Minibinder variants against Potato virus X TGBp1

The target was the C-terminal helicase domain of TGBp1, the movement and silencing protein of Potato virus X.

Target sequence: NSQEEGHLEITGIFKGPLLGKVIAIDSEAETTLSRHGVEFVKPCQVTGLEFPVVTIVSAAPIEEIGQSTLFYNAITRSKGLTYVRAGA

Starting minibinder sequence: LAKEAIREIVEEAAKEQGVTKKDLVKLSNGNFIFNRNRSRIIPFVDGKPVLDVFLSKYEDVYKKLGLSKEEALKQLIEALADLIREAKQQ

Folding the sequences together gives this model.
């Protein structure tokens, strides 16, 4: 699987590690990122900051992320491109 | 109603692009990119784009509903979530 190839690669769009500022929006995503040695922040750690590129990581499937206030807080950290990895 | 209008945008785009119920179910564990400047959402499955939604194309729709671009994007993501949920229930 793509996760076993390291750093939650996004198959077919992107190769390599997660791009830009990596923001984990649930504890399961934090655990996964930590296990793979991937640097990340939580939304509360970047309150009031903006970055040109953000990658949001969640263990929740896409249909559940849309109900998350942390998700919408995380997307406001992006000035431009936002990448979302669901079901991590 | 704003939610229904945004949902029609997603459904129309899905129909135009040949998106199947199987595609929607696969998106549950997929990825997507959105571009805040253009309010564009591109869900991907197995490295292929599945659906491409350009919210700026529908500016007259969401502005009539009193939505900001960010609010329209939120409604778009929620509409996609609803479609995925419905596809999985079948």
């Amino acid at each position: 699987n793509s996760q076993e190839e390291g750093h939650l690669e996004i198959t077919g769009i992107f190769k390599g590690p997660l791009l830009g500022k990596v923001i984990a929006i649930d504890s399961e995503a934090e655990t996964t990122l930590s296990r793979h040695g991937v640097e990340f922040v939580k939304p509360c750690q970047v309150t009031g900051l903006e970055f040109p590129v953000v990658t949001i990581v969640s263990a929740a499937p896409i249909e559940e992320i849309g109900q998350s206030t942390l998700f919408y807080n995380a997307i406001t950290r992006s000035k431009g491109l936002t990448y979302v990895r669901a079901g991590a | 109603l704003a939610k229904e209008a945004i949902r029609e945008i997603v459904e129309e785009a899905a129909k135009e692009q040949g998106v199947t119920k199987k595609d929607l179910v696969k998106l549950s564990n997929g990825n997507f990119i959105f571009n805040r400047n253009r309010s564009r959402i591109i869900p991907f499955v197995d490295g292929k784009p599945v659906l491409d939604v350009f919210l700026s194309k529908y500016e007259d729709v969401y502005k009539k509903l009193g939505l900001s671009k960010e609010e329209a994007l939120k409604q778009l993501i929620e509409a996609l979530a609803d479609l995925i949920r419905e596809a999985k229930q079948q």

All structures and binding outcomes described here were predicted by computation, and none was measured in an assay.

The first variant carried p.Phe34Tyr in the binder's first strand, where Phe34 lay against target Ile75 and Thr82 and paired with the Thr82 backbone. It ranked higher and became the running best. Tyrosine kept these contacts, and binder Leu27 gained one with target Ile62. The site apparently accepted either ring, though no partner for the hydroxyl explained the gain.

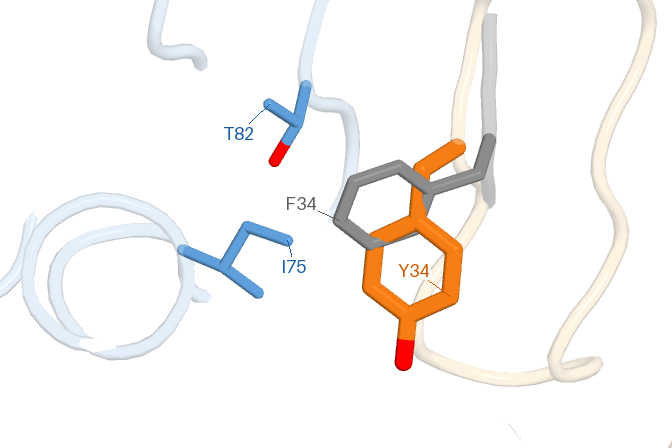
Binder p.Phe34Tyr beside target Ile75 and Thr82, with the old side chain gray, the new one orange and target residues blue. These views use one predicted model apiece and draw its polar contacts as dashes; only those that persist from model to model count as bonds in the text.

In the binder's fourth helix, p.Lys88His replaced a lysine that formed a salt bridge with target Glu63. Computed binding went down. Histidine only grazed Glu63, probably because it is shorter and mostly uncharged.

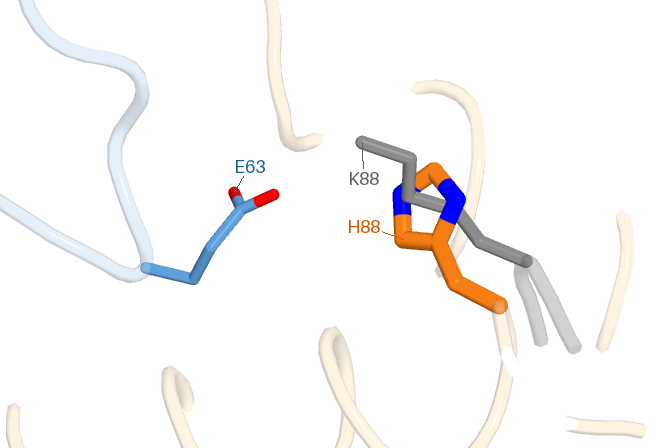
Binder p.Lys88His with target Glu63.

The next variant combined p.Glu11Lys, p.Ser28Gly and p.Phe32Tyr. Binder Glu11 had no lasting target contact, Ser28 hydrogen-bonded to target Ile62 and Glu63, and Phe32 nestled among target Ile62, Phe71 and Val84. Predicted affinity fell sharply, and the binder could not be placed reliably. Losing the serine hydroxyl or adding one among hydrophobic residues could have been responsible, but the effects were not separated.

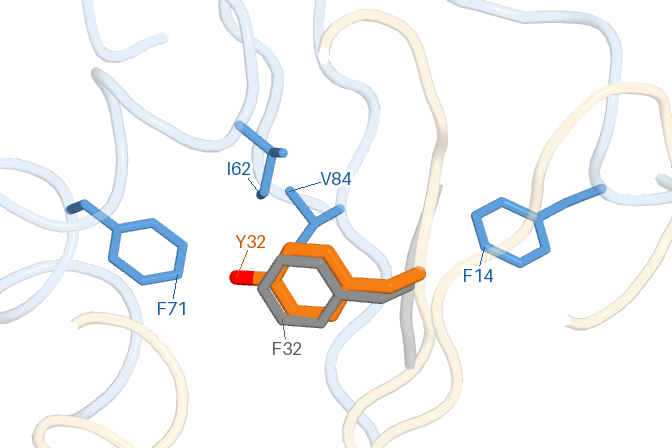
Binder p.Phe32Tyr with target Phe14, Ile62, Phe71 and Val84.

Mutations p.Tyr34Leu, p.Arg36Ala and p.Arg85Asn came together. Binder Tyr34 touched target Ile75 and Thr82, while binder Arg36 and Arg85 hydrogen-bonded to the target backbone at Ser78 and Glu63, respectively. The variant ranked far below the running best, with no dependable binding geometry. Shortening all three side chains may have loosened several anchors at once.

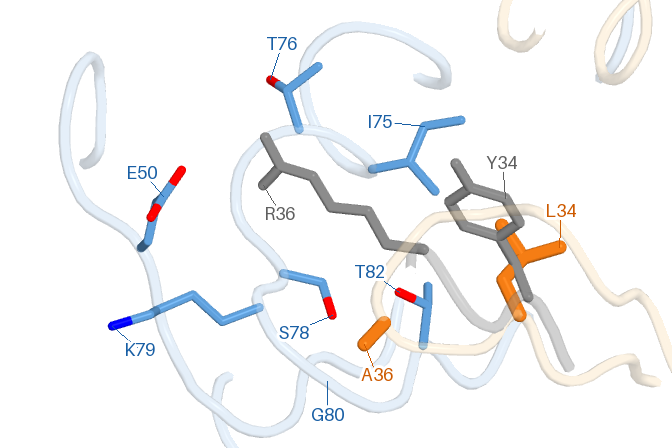
Binder p.Tyr34Leu and p.Arg36Ala with target Ile75, Ser78, Gly80 and Thr82.

The single mutation p.Ala81His changed a fourth-helix residue resting against target Glu63. Predicted binding was much weaker, and the bound arrangement was uncertain. The helix probably approached the target too closely here to fit a ring.

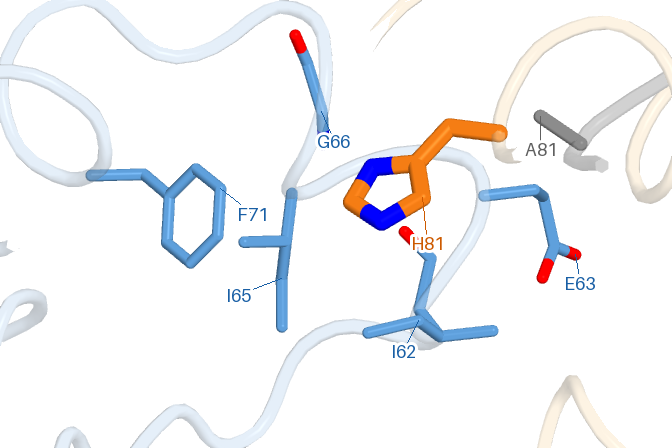
Binder p.Ala81His with target Ile62, Glu63, Gly66 and Phe71.

In the first strand, p.Asn31Asp altered a residue touching target Arg85. It was predicted to be tolerated, ranking about level with the running best, and was not kept. Aspartate retained that contact and added packing and a hydrogen bond to the backbone at target Phe14, while binder Leu80 replaced Leu27 against target Ile62. The added contacts brought no clear benefit.

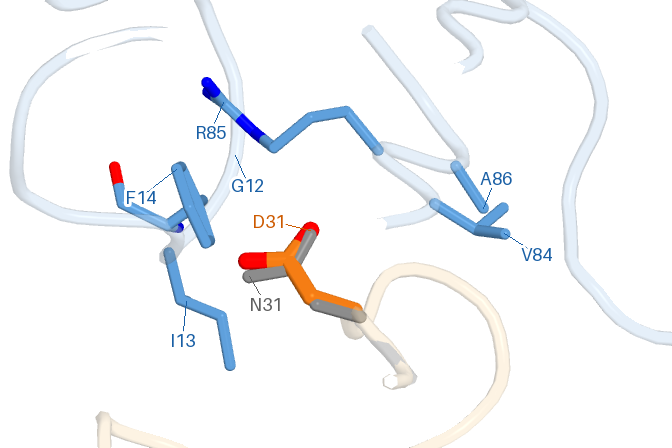
Binder p.Asn31Asp with target Phe14 and Arg85.

Another variant joined p.Tyr34Phe, at the contact with target Ile75 and Thr82, to p.Ala81Gly and p.Ile84Leu. Both helix residues touched target Glu63, and binder Ile84 also met target Ile62. Computed binding dropped steeply, leaving no reliable placement. Since the starting design had accommodated Phe34, suspicion fell on the helix mutations, which could have added flexibility and altered the fit.

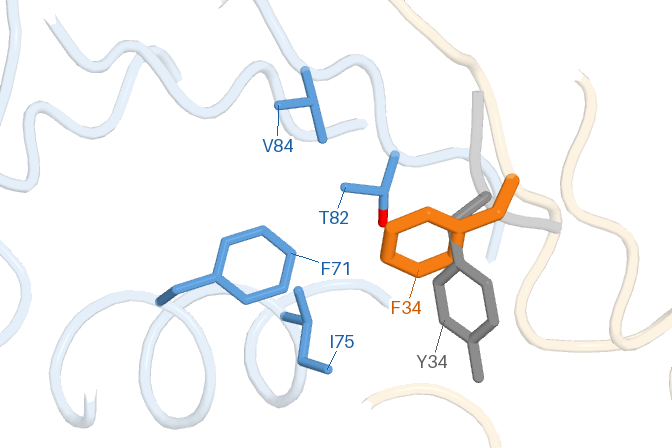
Binder p.Tyr34Phe with target Phe71, Ile75, Thr82 and Val84.

With p.Asn35Asp, a negative charge entered the first strand at a residue lying against target Leu81. Predicted affinity rose, and the running best now carried Tyr34 and Asp35. Aspartate kept the Leu81 contact, while binder Tyr34 lost its packing against target Thr82 but retained the backbone bond. These contacts did not explain the improvement.

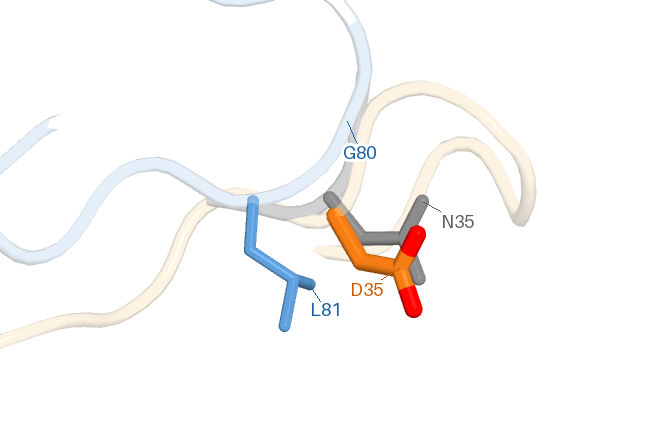
Binder p.Asn35Asp with target Gly80 and Leu81.

In the second strand, p.Ser39Ala changed a residue with no persistent target contact. The variant ranked lower. Alanine made no such contact either, so the interface offered no explanation.

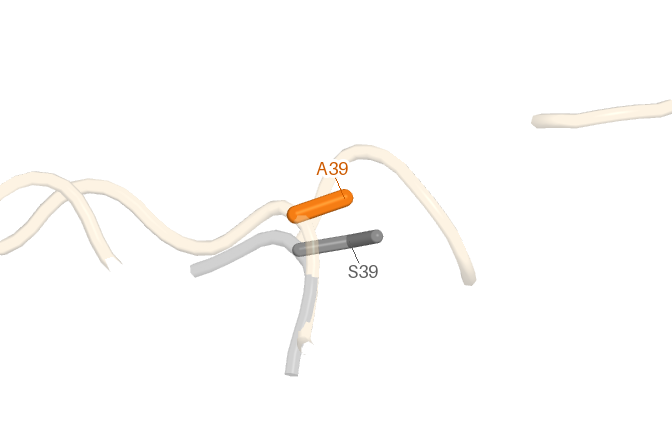
Binder p.Ser39Ala, with no target residue near enough to draw.

Next came p.Phe32His, p.Tyr34Glu and p.Glu78Asn. Between them, the binder's two rings covered target Ile62, Phe71, Ile75 and Val84, whereas Glu78 only brushed target Gly66. The combination was predicted to be severely damaging, and no trustworthy complex emerged. Polar side chains were probably poor partners for this hydrophobic patch.

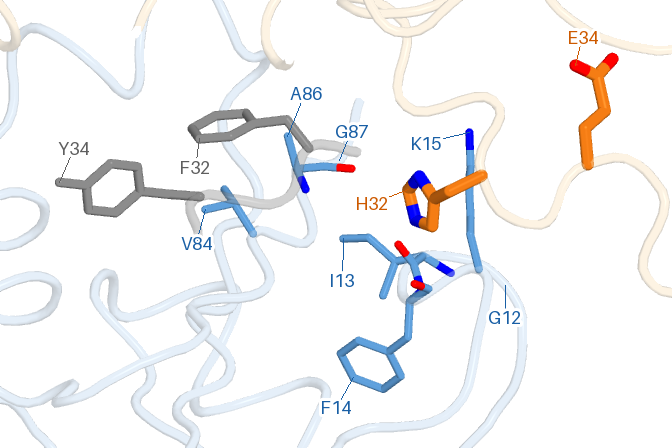
Binder p.Phe32His and p.Tyr34Glu, laid onto the earlier design's pose, with target Phe14, Val84 and Ala86.

The mutation p.Ala81His was then tried in the Asp35 background, where the alanine still met target Glu63. Predicted affinity again fell steeply. The binder's position was once more unresolved, consistent with a lack of room.

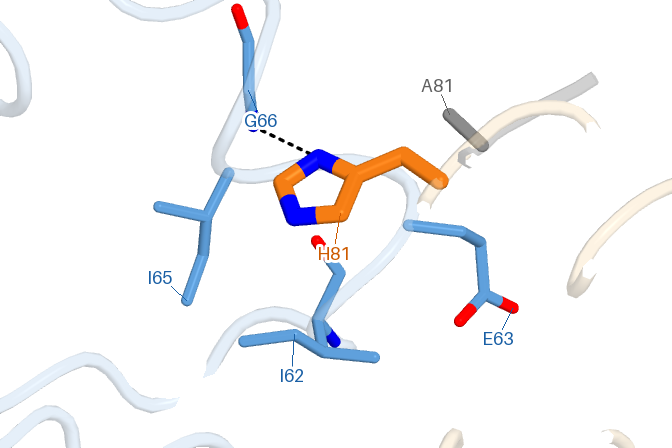
Binder p.Ala81His with target Ile62, Glu63, Ile65 and Gly66.

A further variant carried p.Asn29Lys, p.Tyr34Phe and p.Leu76Pro. The backbone of binder loop residue Asn29 hydrogen-bonded to target Lys15, Tyr34 touched target Ile75, and binder Leu76 had no stable target contact. Predicted binding was weaker. Lysine reached target Ala88, phenylalanine kept the tyrosine's contacts, and proline stayed off the interface. Proline may have disturbed the fourth helix, although it was not tested alone.

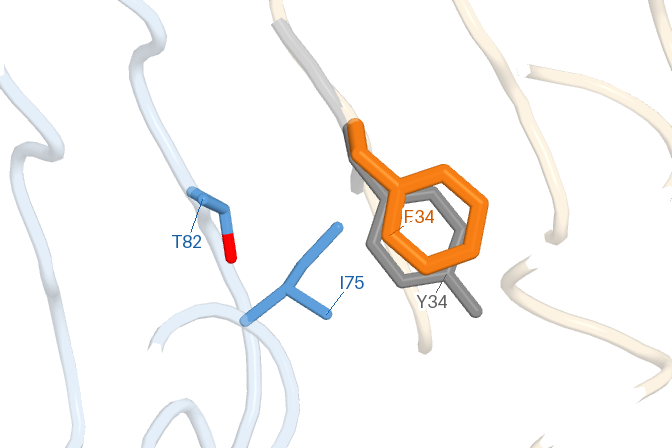
Binder p.Tyr34Phe with target Ile75 and Thr82.

The same p.Asn29Lys and p.Tyr34Phe, at residues contacting target Lys15 and Ile75 respectively, were next combined with p.Ser39Ala outside the interface. Computed binding went up, and all three joined Asp35 in the running best. Binder Lys29 met target Gly87, and Phe34 lay against target Phe71 and Val84 instead of Ile75. Binder Asn37 gained a hydrogen bond to the target Lys79 backbone, while binder Phe32 and Ile84 lost contact with target Phe71 and Ile62, respectively. Because p.Ser39Ala alone had ranked lower, the benefit seemed to depend on context, perhaps through this repacking.

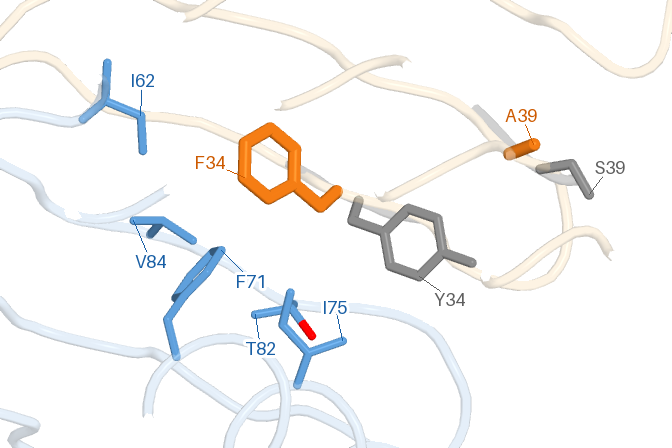
Binder p.Tyr34Phe and p.Ser39Ala with target Phe71, Ile75, Thr82 and Val84.

The charge reversal p.Glu70Lys affected a fourth-helix residue that only skimmed target Thr76. Predicted affinity was essentially unchanged, and the mutation was not carried forward. Lysine made the same marginal contact, suggesting that charge mattered little here.

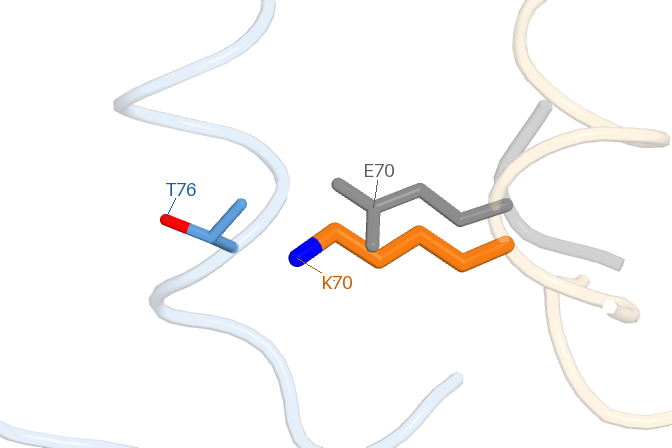
Binder p.Glu70Lys with target Thr76.

Three tyrosines entered through p.Asn31Tyr, p.Arg36Tyr and p.Lys74Tyr. Binder Asn31 had touched target Phe14, Arg36 had bonded to target Ser78 and Gly80, and Lys74 had leaned on target Tyr72. This variant ranked much lower. Binder Tyr31 met target Arg85 instead, Tyr74 added target Ile75, and Tyr36 touched target Lys79 but lost the Ser78 bond. Binder Phe34 also shifted back to target Ile75 and Thr82. Losing the arginine's hydrogen bond was one plausible cause among several.

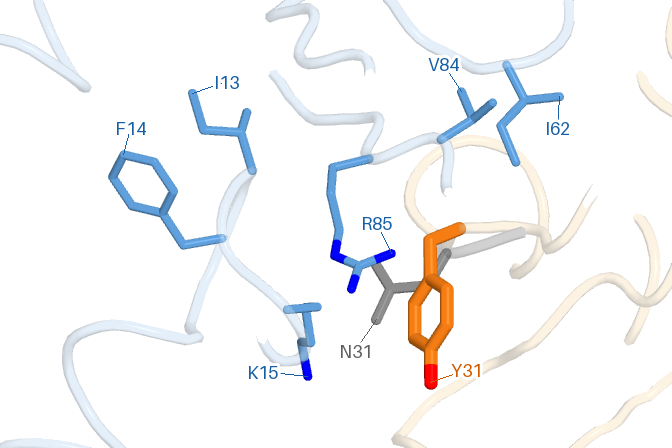
Binder p.Asn31Tyr with target Phe14, Val84 and Arg85.

On its own, p.Phe32Leu replaced the first-strand ring that sat against target Ile62 and Val84. Predicted binding was far weaker. Leucine kept both partners, but binder Gly30 lost its backbone bond to target Ala86, even as binder Phe34 and Ile84 gained contacts. The smaller, branched side chain probably filled the site less well and let the adjoining loop shift.

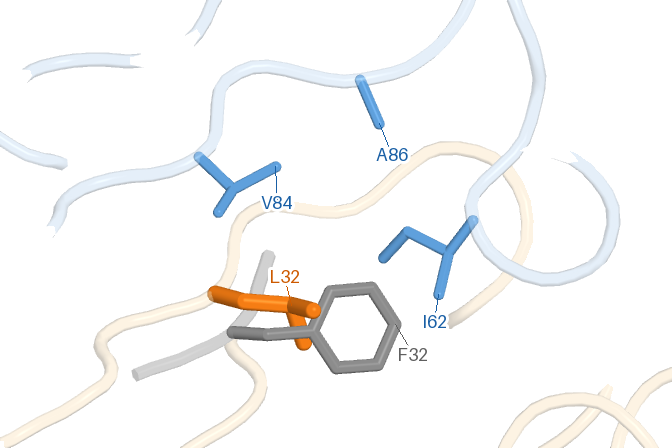
Binder p.Phe32Leu with target Ile62, Val84 and Ala86.

Also in that strand, p.Asn31Val, p.Ile33Trp and p.Phe34Gln were made together. Binder Asn31 touched target Phe14, Ile33 met target Tyr83, and Phe34 contacted target Phe71 and Val84. Computed binding went down greatly, without a well-defined complex. Tryptophan's bulk or glutamine's polarity may have disrupted the strand pairing.

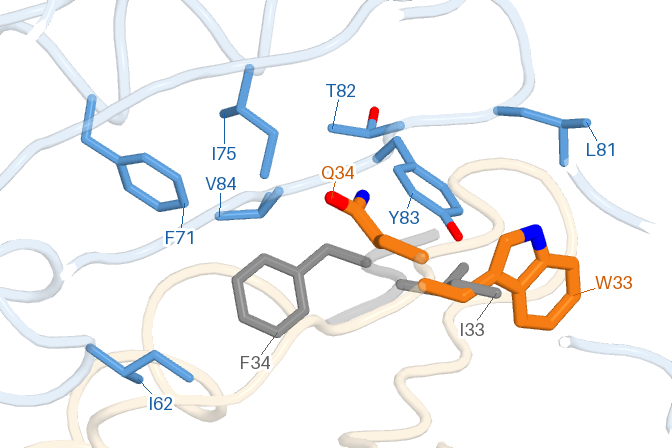
Binder p.Phe34Gln and p.Ile33Trp with target Phe71, Ile75, Tyr83 and Val84.

In the second helix, p.Ser28Val replaced a serine that hydrogen-bonded to target Glu63 and, backbone to backbone, to target Ile62. It was predicted to be highly damaging. Valine lost both bonds and made only glancing contact with target Gly87. Binder Lys29, Gly30 and Arg36 lost contacts too, suggesting that a branched, nonpolar residue here unseated the neighboring segment.

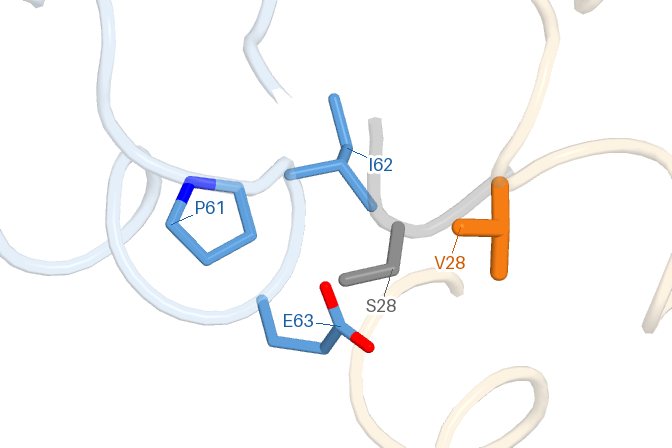
Binder p.Ser28Val with target Pro61, Ile62 and Glu63.

The best design overall differed from the start by p.Asn29Lys, p.Asn35Asp and p.Ser39Ala. It ranked far higher than the start, with a confidently predicted interface.

Its sequence: LAKEAIREIVEEAAKEQGVTKKDLVKLSKGNFIFDRNRARIIPFVDGKPVLDVFLSKYEDVYKKLGLSKEEALKQLIEALADLIREAKQQ

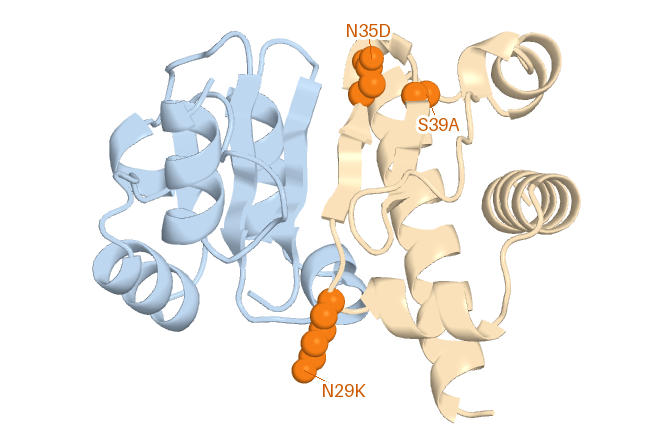
The whole final complex, with the target pale blue, the binder pale orange and side chains that differ from the start as orange spheres.

The predictions favored a binder strand and flanking loops that paired with the target backbone, with binder positions 30, 32, 34 and 36 bonding to target Ala86, Val84, Thr82 and Gly80. Over the target's hydrophobic patch of Ile62, Phe71, Ile75 and Val84, they favored phenylalanine at binder position 32 and phenylalanine or tyrosine at 34. Aspartate was preferred to asparagine at 35. Binder Arg36 supplied a hydrogen bond to the target Ser78 backbone, though its contribution was never isolated.

Around target Glu63, the preferred binder residues were a small hydrogen-bonding serine at 28, a compact alanine at 81 and a positively charged lysine at 88. The clearest choices to avoid were valine at 28, leucine at 32 and histidine at 81 or 88. Combined mutations also argued, less directly, against nonaromatic residues at 34 and against glycine or proline within the fourth helix.